Engineer: A lone phenylalanine is the only aromatic residue at this largely helical site on our target, a DUF1492 domain-containing protein.

The target sequence: MTTKEYLGQISRLNRMINNKLTEIAQLKDMAASISAPQNGERVQTTPNFDKIGTKYAKIDEMERKIDGMVDELVDKKEKIIQQIDSMEDENTYNILFARYIEKKTFEVIATEMKYSWRQVVRLHGTALKQFEKKYGEVYLNQ

The starting minibinder, 69 residues long: MDEDERRRSRRRRRRKRRRRLAEALQDKIDKTVTAMLLAAARTGGSGNVVERVKRLIKAYLRRYIRSLR

Predicted starting complex, target first:
């Protein structure tokens, strides 16, 4: 994978977790509309029990998938933070941390570092090259 | 606008509000996790912090999931 793809894994995993949470929320909304009796009394039929049991089993499966994605997210975030923290160039450290760990836009980074947007884009390119030189063996062949 | 449209509109607003609150809380957890992992990187500590962070995030997400209707 490329350097940009390697550093972007944290954001990708966060999006995957959020998508799964949205799926759970949608599943719970569907179950609520199916089980809405007129006066709040429970309606016990075989299809309703099957749908309720299926809902809980699917939510449990989705939680297990989320647990696996959390494990991967934390492991990669810990490693990437260590690698960025090891960068000796101050601009490289600041730009990579702000962009890939804090998830800031180039506009925000430019304001905080007191550089122009174009300077931040240029320094980001340099930062990627420096990171790749130091850590490219970890990911370039994957 | 009839009563069914008003019900759908109220449900949409409730979902948007819950989503925004969840995003704000998730951002706070993310900042805490980042600080813990950075501190561990700088002190040479490691494995215990990683497992504690994993448990923290999983506990938060289980509470969030259980709060959904």
């Amino acid at each position: 994978m490329t350097t940009k793809e390697y550093l972007g894994q944290i954001s990708r995993l966060n999006r995957m977790i959020n998508n799964k949470l949205t799926e759970i929320a949608q599943l719970k909304d569907m179950a609520a509309s199916i089980s809405a009796p007129q006066n709040g009394e429970r309606v016990q039929t075989t299809p309703n029990f099957d749908k309720i049991g299926t809902k809980y089993a699917k939510i449990d499966e989705m939680e297990r998938k989320i647990d696996g994605m959390v494990d991967e997210l934390v492991d990669k975030k810990e490693k990437i933070i260590q690698q960025i923290d090891s960068m000796e160039d101050e601009n490289t450290y600041n730009i990579l941390f702000a962009r890939y760990i804090e998830k800031k836009t180039f506009e925000v980074i430019a304001t905080e570092m007191k550089y122009s947007w174009r300077q931040v884009v240029r320094l980001h390119g340099t930062a990627l090259k420096q990171f790749e030189k130091k850590y490219g063996e970890v990911y370039l062949n994957q | 606008m009839d009563e069914d449209e008003r019900r759908r509109s109220r449900r949409r607003r409730r979902r948007k509000r819950r989503r925004r609150l969840a995003e704000a809380l998730q951002d706070k957890i993310d900042k805490t996790v980042t600080a813990m992992l950075l501190a561990a990187a700088r002190t040479g500590g490691s494995g215990n912090v990683v497992e504690r962070v994993k448990r923290l995030i999983k506990a938060y997400l289980r509470r969030y999931i259980r709060s959904l209707r």

How do they meet?

Analyst: Every structure and outcome here is computed, not measured. The binder's first helix rests L37 against target K77, E78 and I81, while T34 and L38 reach that phenylalanine, target F97. Its second helix lays V53 and I57 on target V74 and V70, and pairs K54, K58 and R62 with target D75, D71 and D67.

Engineer: What's the predicted binding outcome of the binder swaps L38P, K54L and I57K?

Analyst: A large reduction, with no reliable placement on the target. Proline may disrupt the first helix, K54L removes the charge that pairs with target D75, and I57K puts a charge where hydrophobic target V70 would sit. Any of these could be responsible.

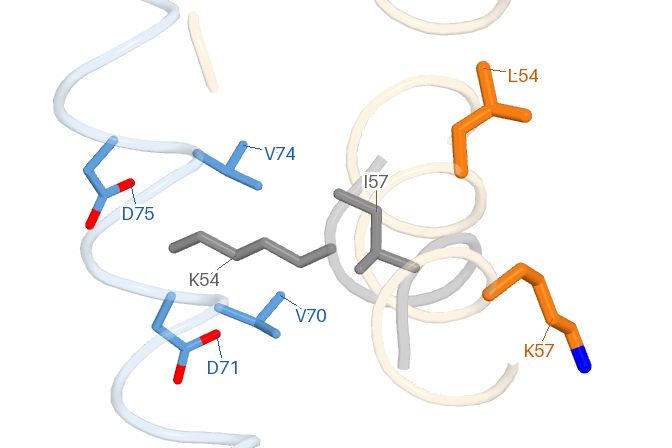
I57K and K54L, overlaid on the earlier pose near target V70, D71, V74 and D75, with old side chains gray, new ones orange and target residues blue. The close-ups each come from a single predicted structure, whose polar contacts are dashed; the text follows the consensus of the predictions, so the two can differ.

Engineer: What is the expected affinity change for the R15Q, R42Y, L68I candidate?

Analyst: A decrease. Binder Y42 loses arginine's salt bridge to target D85 and hydrogen bond to Y93, and binder Q15 replaces a salt bridge to target D29 with a hydrogen bond. Binder I68 keeps leucine's contacts, so the lost charge pairs are plausible causes.

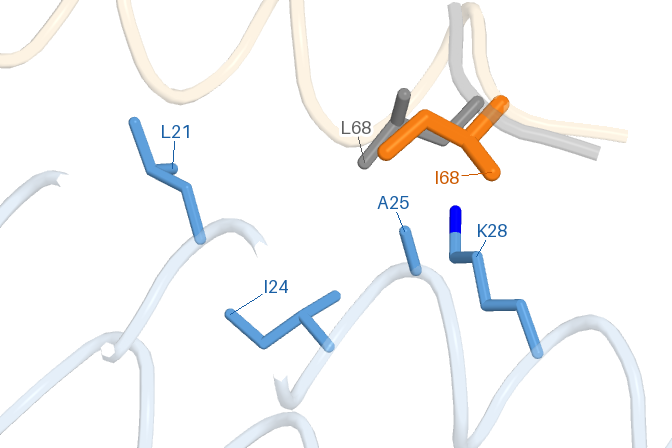
L68I beside target A25 and K28.

Engineer: R11G, K54R and R69E would impair recognition of the target. True?

Analyst: Not true; predicted recognition stays steady. Binder R54 keeps the salt bridge to target D75 and adds one to D71, suggesting that either positive residue suits this acidic patch. Positions 11 and 69 have little contact to lose. The starting design remains the incumbent.

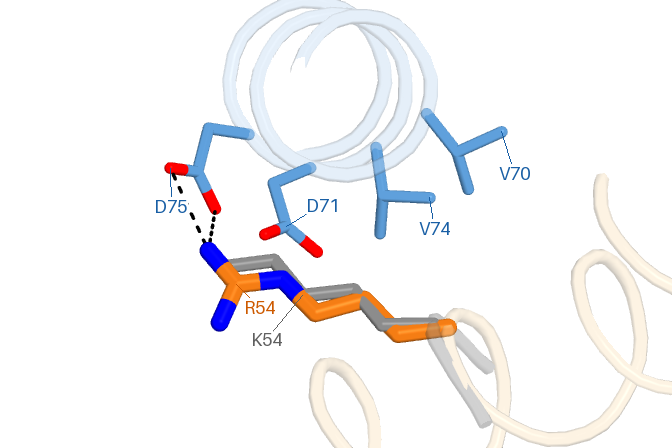
K54R beside target D71, V74 and D75.

Engineer: Explain briefly how L37H, L38M and I57V change binding.

Analyst: They erode predicted binding. Binder H37 and V57 keep the same partners, but M38 holds only target F97, giving up I81 and D85. Poorer packing may be the cost, though no swap is isolated.

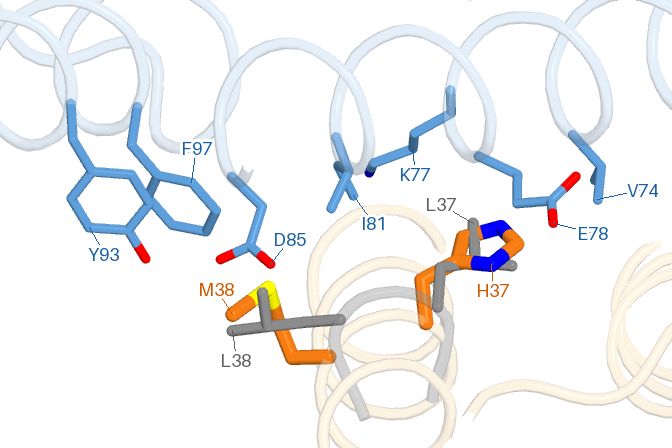
L37H and L38M among target K77, E78, I81 and F97.

Engineer: What's the modelled outcome of K58M, L61Q and L68F?

Analyst: A steep reduction, leaving no dependable bound arrangement. K58M removes the charge that pairs with target D71, and L61Q brings a polar group near target I17, L21, I66 and V70. Either could unsettle the second helix, as could the bulkier residue just beyond it.

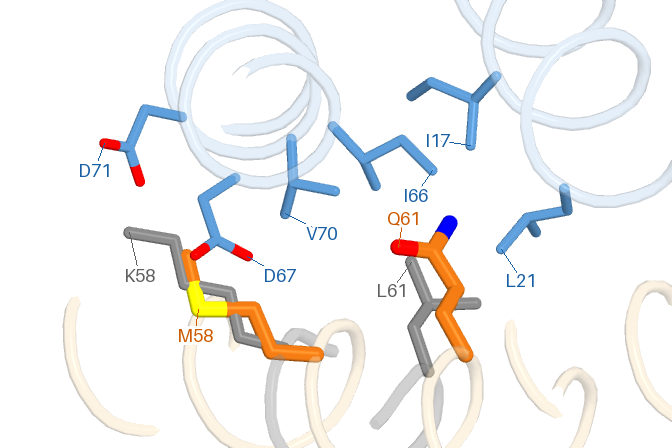
L61Q and K58M near target L21, I66, V70 and D71.

Engineer: What affinity change is expected from R15Y, E23T, Q26M and A41L?

Analyst: An increase, making this the incumbent. Binder M26 exchanges a hydrogen bond to target N18 for packing across N14, I17, N18 and L21. Binder T23 supplies that hydrogen bond from a previously idle position. Binder Y15 leaves target D29 to lie on target T22 and Q26, while binder position 41 shifts from target Q82 to D85. Flexible, nonpolar methionine plausibly suits its partly hydrophobic patch, but the four swaps share the credit.

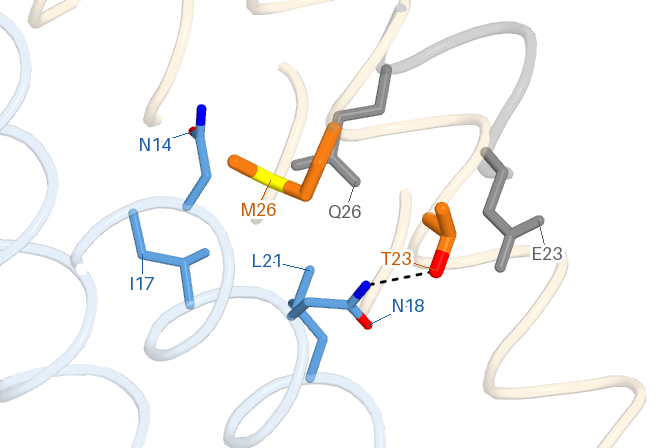
Q26M and E23T beside target N14, I17, N18 and L21.

Engineer: R18N, T23S, D30W and L38M would impair recognition. True?

Analyst: No, modelled recognition holds level, so the incumbent stays. Binder W30 gives up salt bridges to target K77 and K103 but spreads over a surface including I10 and I101, perhaps an even trade. Binder N18 hydrogen-bonds to target D29 in place of a salt bridge, and binder S23 and M38 retain their partners.

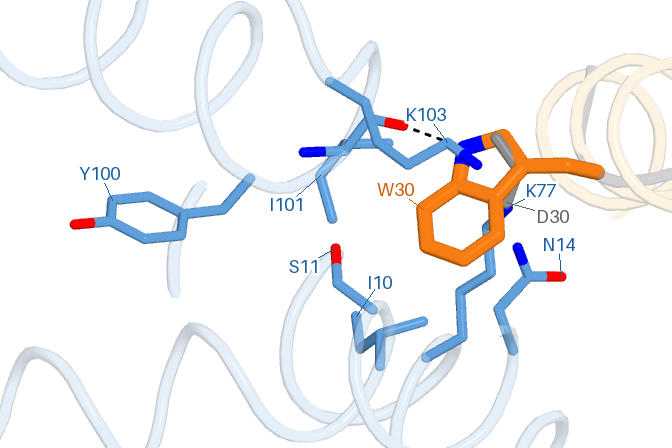
D30W among target I10, N14, K77, I101 and K103.

Engineer: How do L41A, R42W, K58L and L68T change binding?

Analyst: They severely erode predicted binding, and no credible pose emerges. The binder loses the charges facing target D85 and D71, and the leucines against target D85 and A25. Without a pose, the damage cannot be apportioned.

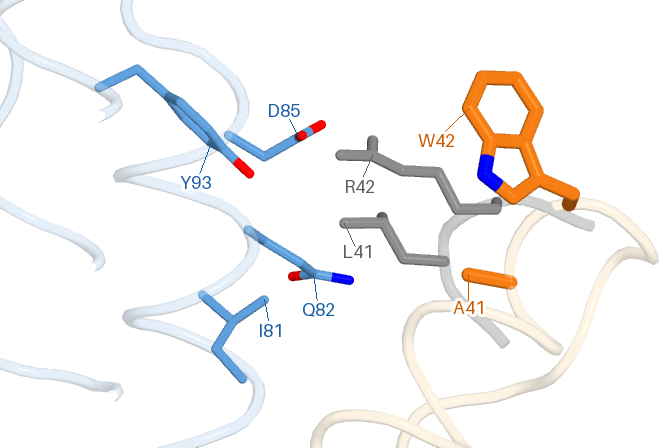
R42W and L41A, overlaid on the earlier pose near target I81, Q82, D85 and Y93.

Engineer: What's the computed binding outcome of R18D, R42A and L61I?

Analyst: An improvement, and all three carry forward. Binder D18 hydrogen-bonds to target Q26, despite sitting near the like charge of target D29, and binder R17 takes over the salt bridge there. Binder R19 gains contacts with target N18 and N19, and position 61 moves from target L21 to I66. Together these apparently outweigh the salt bridge to target D85 that R42A removes.

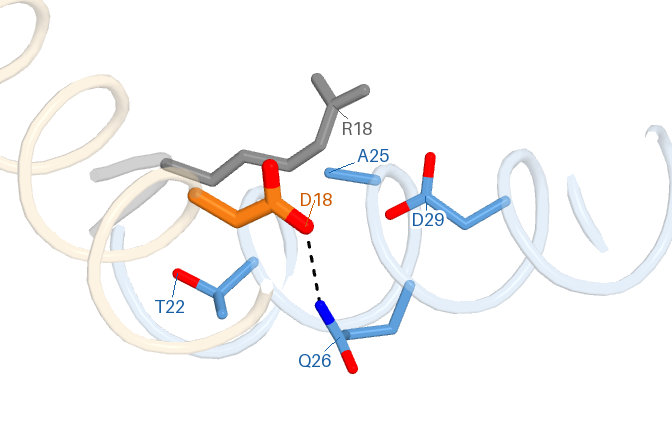
R18D beside target A25, Q26 and D29.

Engineer: What is the expected affinity change for D18R, A22M and R62K?

Analyst: A decrease. Binder R18 reclaims target D29, but binder R17 loses that pairing and Y15 loses its packing. Binder K62 also fails to keep the salt bridge to target D67. New packing by binder M22 on target N18 and L21 seems too little to compensate.

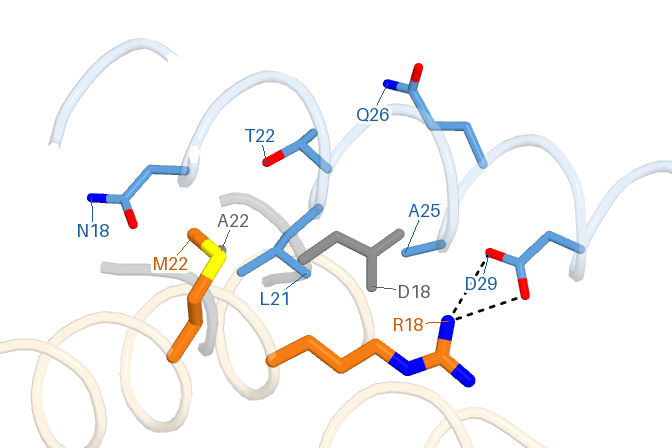
D18R and A22M near target N18, L21, Q26 and D29.

Engineer: D18N, S46M and N48A would impair recognition. True?

Analyst: Not true; predicted recognition is about the same, and the incumbent stands. Binder N18 replaces the like-charge approach to target D29 with a hydrogen bond, but binder R17 loses its salt bridge, so the effects may cancel. M46, in the binder's loop, reaches target E78, while position 48 stays uninvolved.

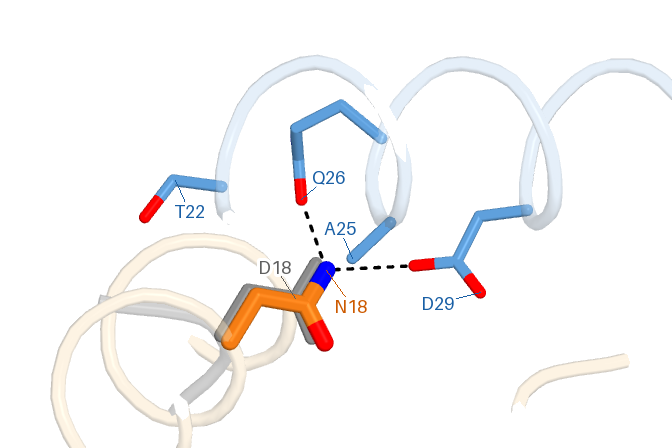
D18N beside target A25, Q26 and D29.

Engineer: Explain how D18N, D30P, L41A and I61V change binding.

Analyst: They sharply erode modelled binding. Binder positions 18, 30 and 41 all disengage, and V61 only grazes the target. Proline is a likely culprit, since it can distort the helix and cannot reproduce aspartate's bonds to target N14, K77 and K103, whereas D18N is tolerated in the previous candidate.

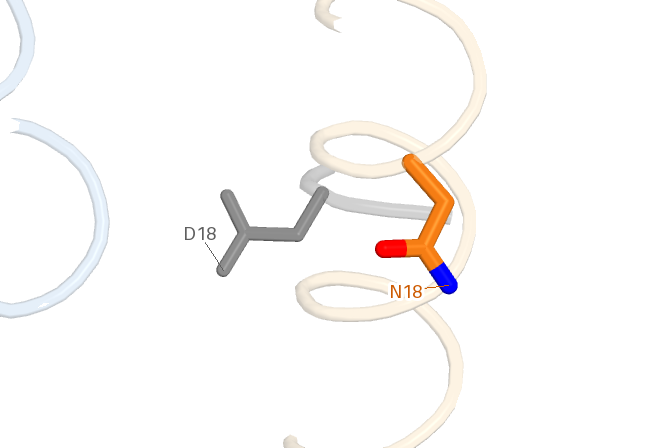
D18N, with the old binder overlaid on the new pose and no target residue near enough to draw.

Engineer: What's the predicted outcome of D30E, K54F and L68Y?

Analyst: A large reduction. Binder E30 preserves aspartate's salt bridges, but F54 loses the one to target D75, and binder Y68 loses a backbone hydrogen bond to target K28. Binder R19 sheds contacts too. Both rings still pack, which suggests that packing alone cannot replace those polar links.

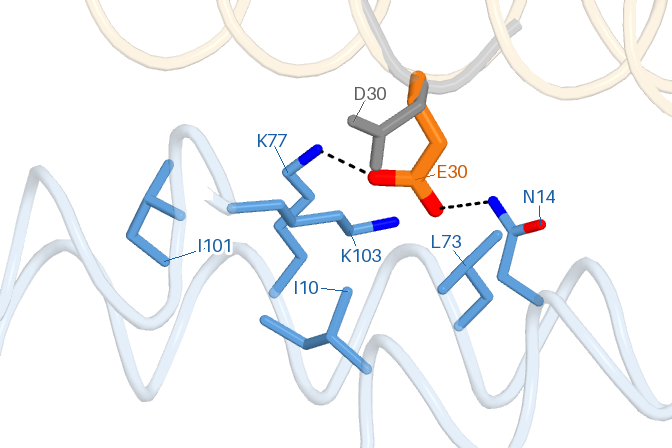
D30E among target N14, L73, K77 and K103.

Engineer: What affinity change is expected for K16R, R17Y, D18N and R69P?

Analyst: A large decrease, with the binder in a different pose. Its positions 17 and 18 leave the patch around target D29, and binder P69 makes no lasting contact. Binder position 16, previously free, now reaches target D85, M87, E90 and Y93. Those contacts probably reflect displacement rather than an extra anchor.

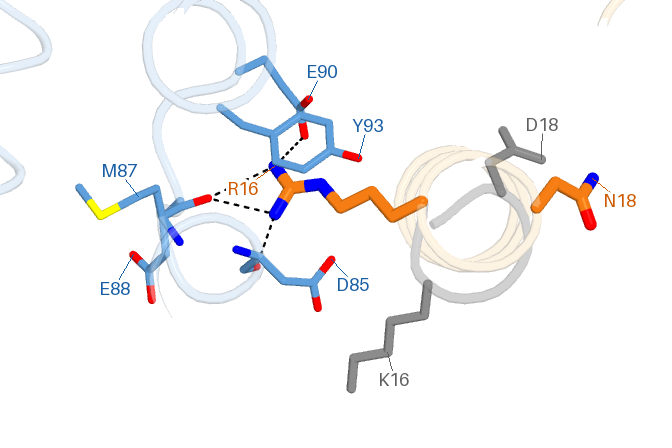
K16R and D18N, with the old binder overlaid on the new pose and target D85, M87, E90 and Y93 drawn.

Engineer: T23V, M26Q and L68F would impair recognition. True?

Analyst: True, predicted recognition is badly impaired. Binder Q26 still meets target N14 and N18 but no longer covers hydrophobic I17 and L21. Binder V23 lacks threonine's hydroxyl, leaving a backbone hydrogen bond to target N18, and binder positions 65 and 68 lose their bonds to target K28. This fits a role for the methionine and threonine, though L68F may contribute.

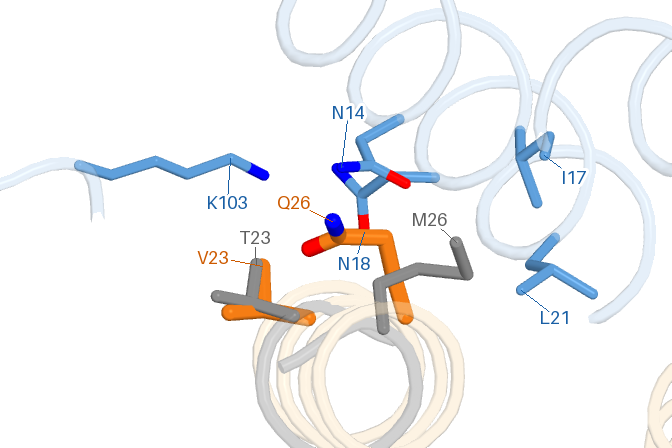
M26Q and T23V beside target N14, I17, N18 and L21.

Engineer: Briefly, how do L25M, L37D and L41P change binding?

Analyst: They greatly erode computed binding. Binder D37 keeps only target I81, losing K77 and E78, while binder P41 leaves target D85. Position 25 loses only a marginal contact. Repulsion from target E78 and a proline within the helix are both reasonable explanations.

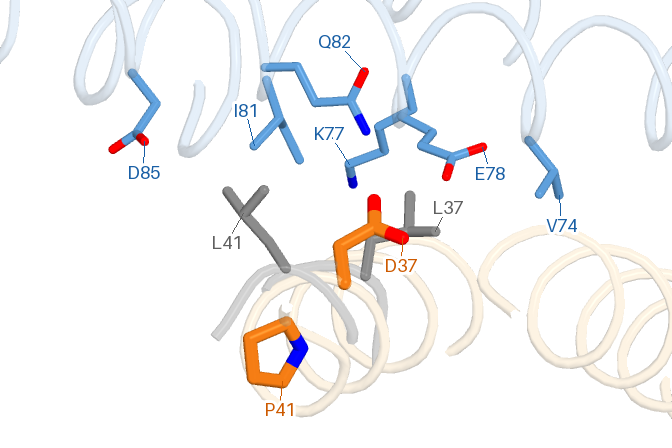
L37D and L41P near target K77, E78, I81 and D85.

Engineer: What's the predicted binding outcome of R17D, L37K, I61V and I65T?

Analyst: A reduction. Binder D17 forfeits the salt bridge to target D29. Binder T65 gains a hydrogen bond to target E63 but loses L21 and K28, and binder K37 bonds to target E78 and Q82 but leaves K77. Binder V61 still meets target I66. The new polar bonds apparently do not repay the losses.

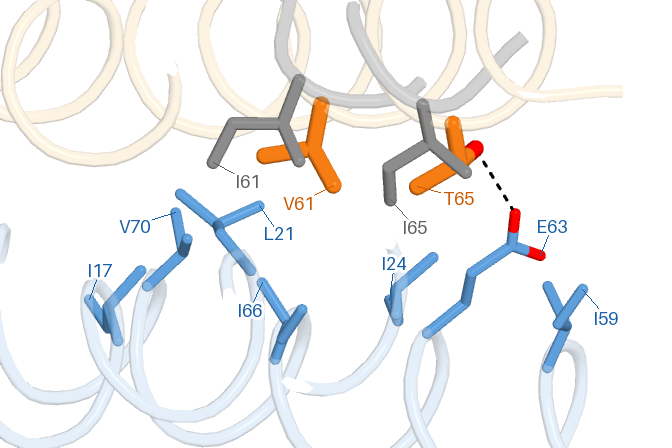
I65T and I61V among target L21, I24, E63 and I66.

Engineer: Which candidate is best overall?

Analyst: The incumbent carrying R15Y, R18D, E23T, Q26M, A41L, R42A and L61I. It is predicted to bind better than the start, with a confidently modelled interface.

Its sequence: MDEDERRRSRRRRRYKRDRRLATALMDKIDKTVTAMLLAALATGGSGNVVERVKRLIKAYIRRYIRSLR

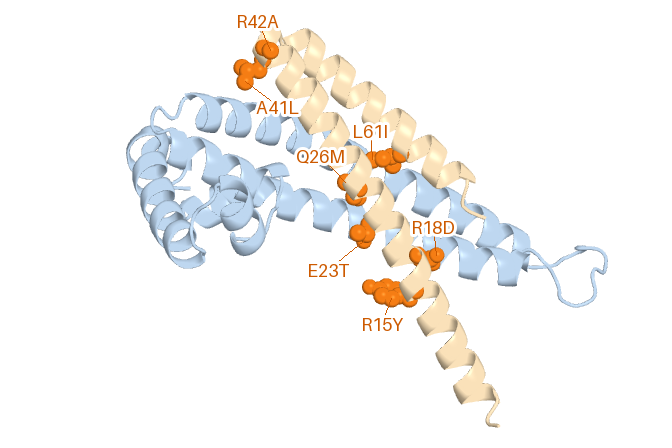
The whole final complex, with the target pale blue, the binder pale orange and side chains that differ from the start as orange spheres.

Engineer: What does this target want from a binder?

Analyst: The swaps come in groups, so each preference is an inference. On the binder's first helix, the predictions favor methionine at 26 over target I17 and L21, a small hydroxyl side chain at 23 for target N18, and leucine at 37 against target K77, E78 and I81. Binder Y15, R17 and R19 cover the stretch from target N18 to D29. Aspartate at 30 pairs with target K77 and K103, although tryptophan appears tolerated.

Along the second helix and its tail, they favor positive side chains at 54, 58 and 62 facing the target's aspartates, preferably arginine at 62, and aliphatic ones at 57, 61, 65 and 68. They disfavor prolines within the first helix, charged or polar replacements at 37, 57, 61 and 65, and aromatic rings at 68. Added contacts alone are a poor guide: the predictions favor candidates that keep both helices seated while extending the interface.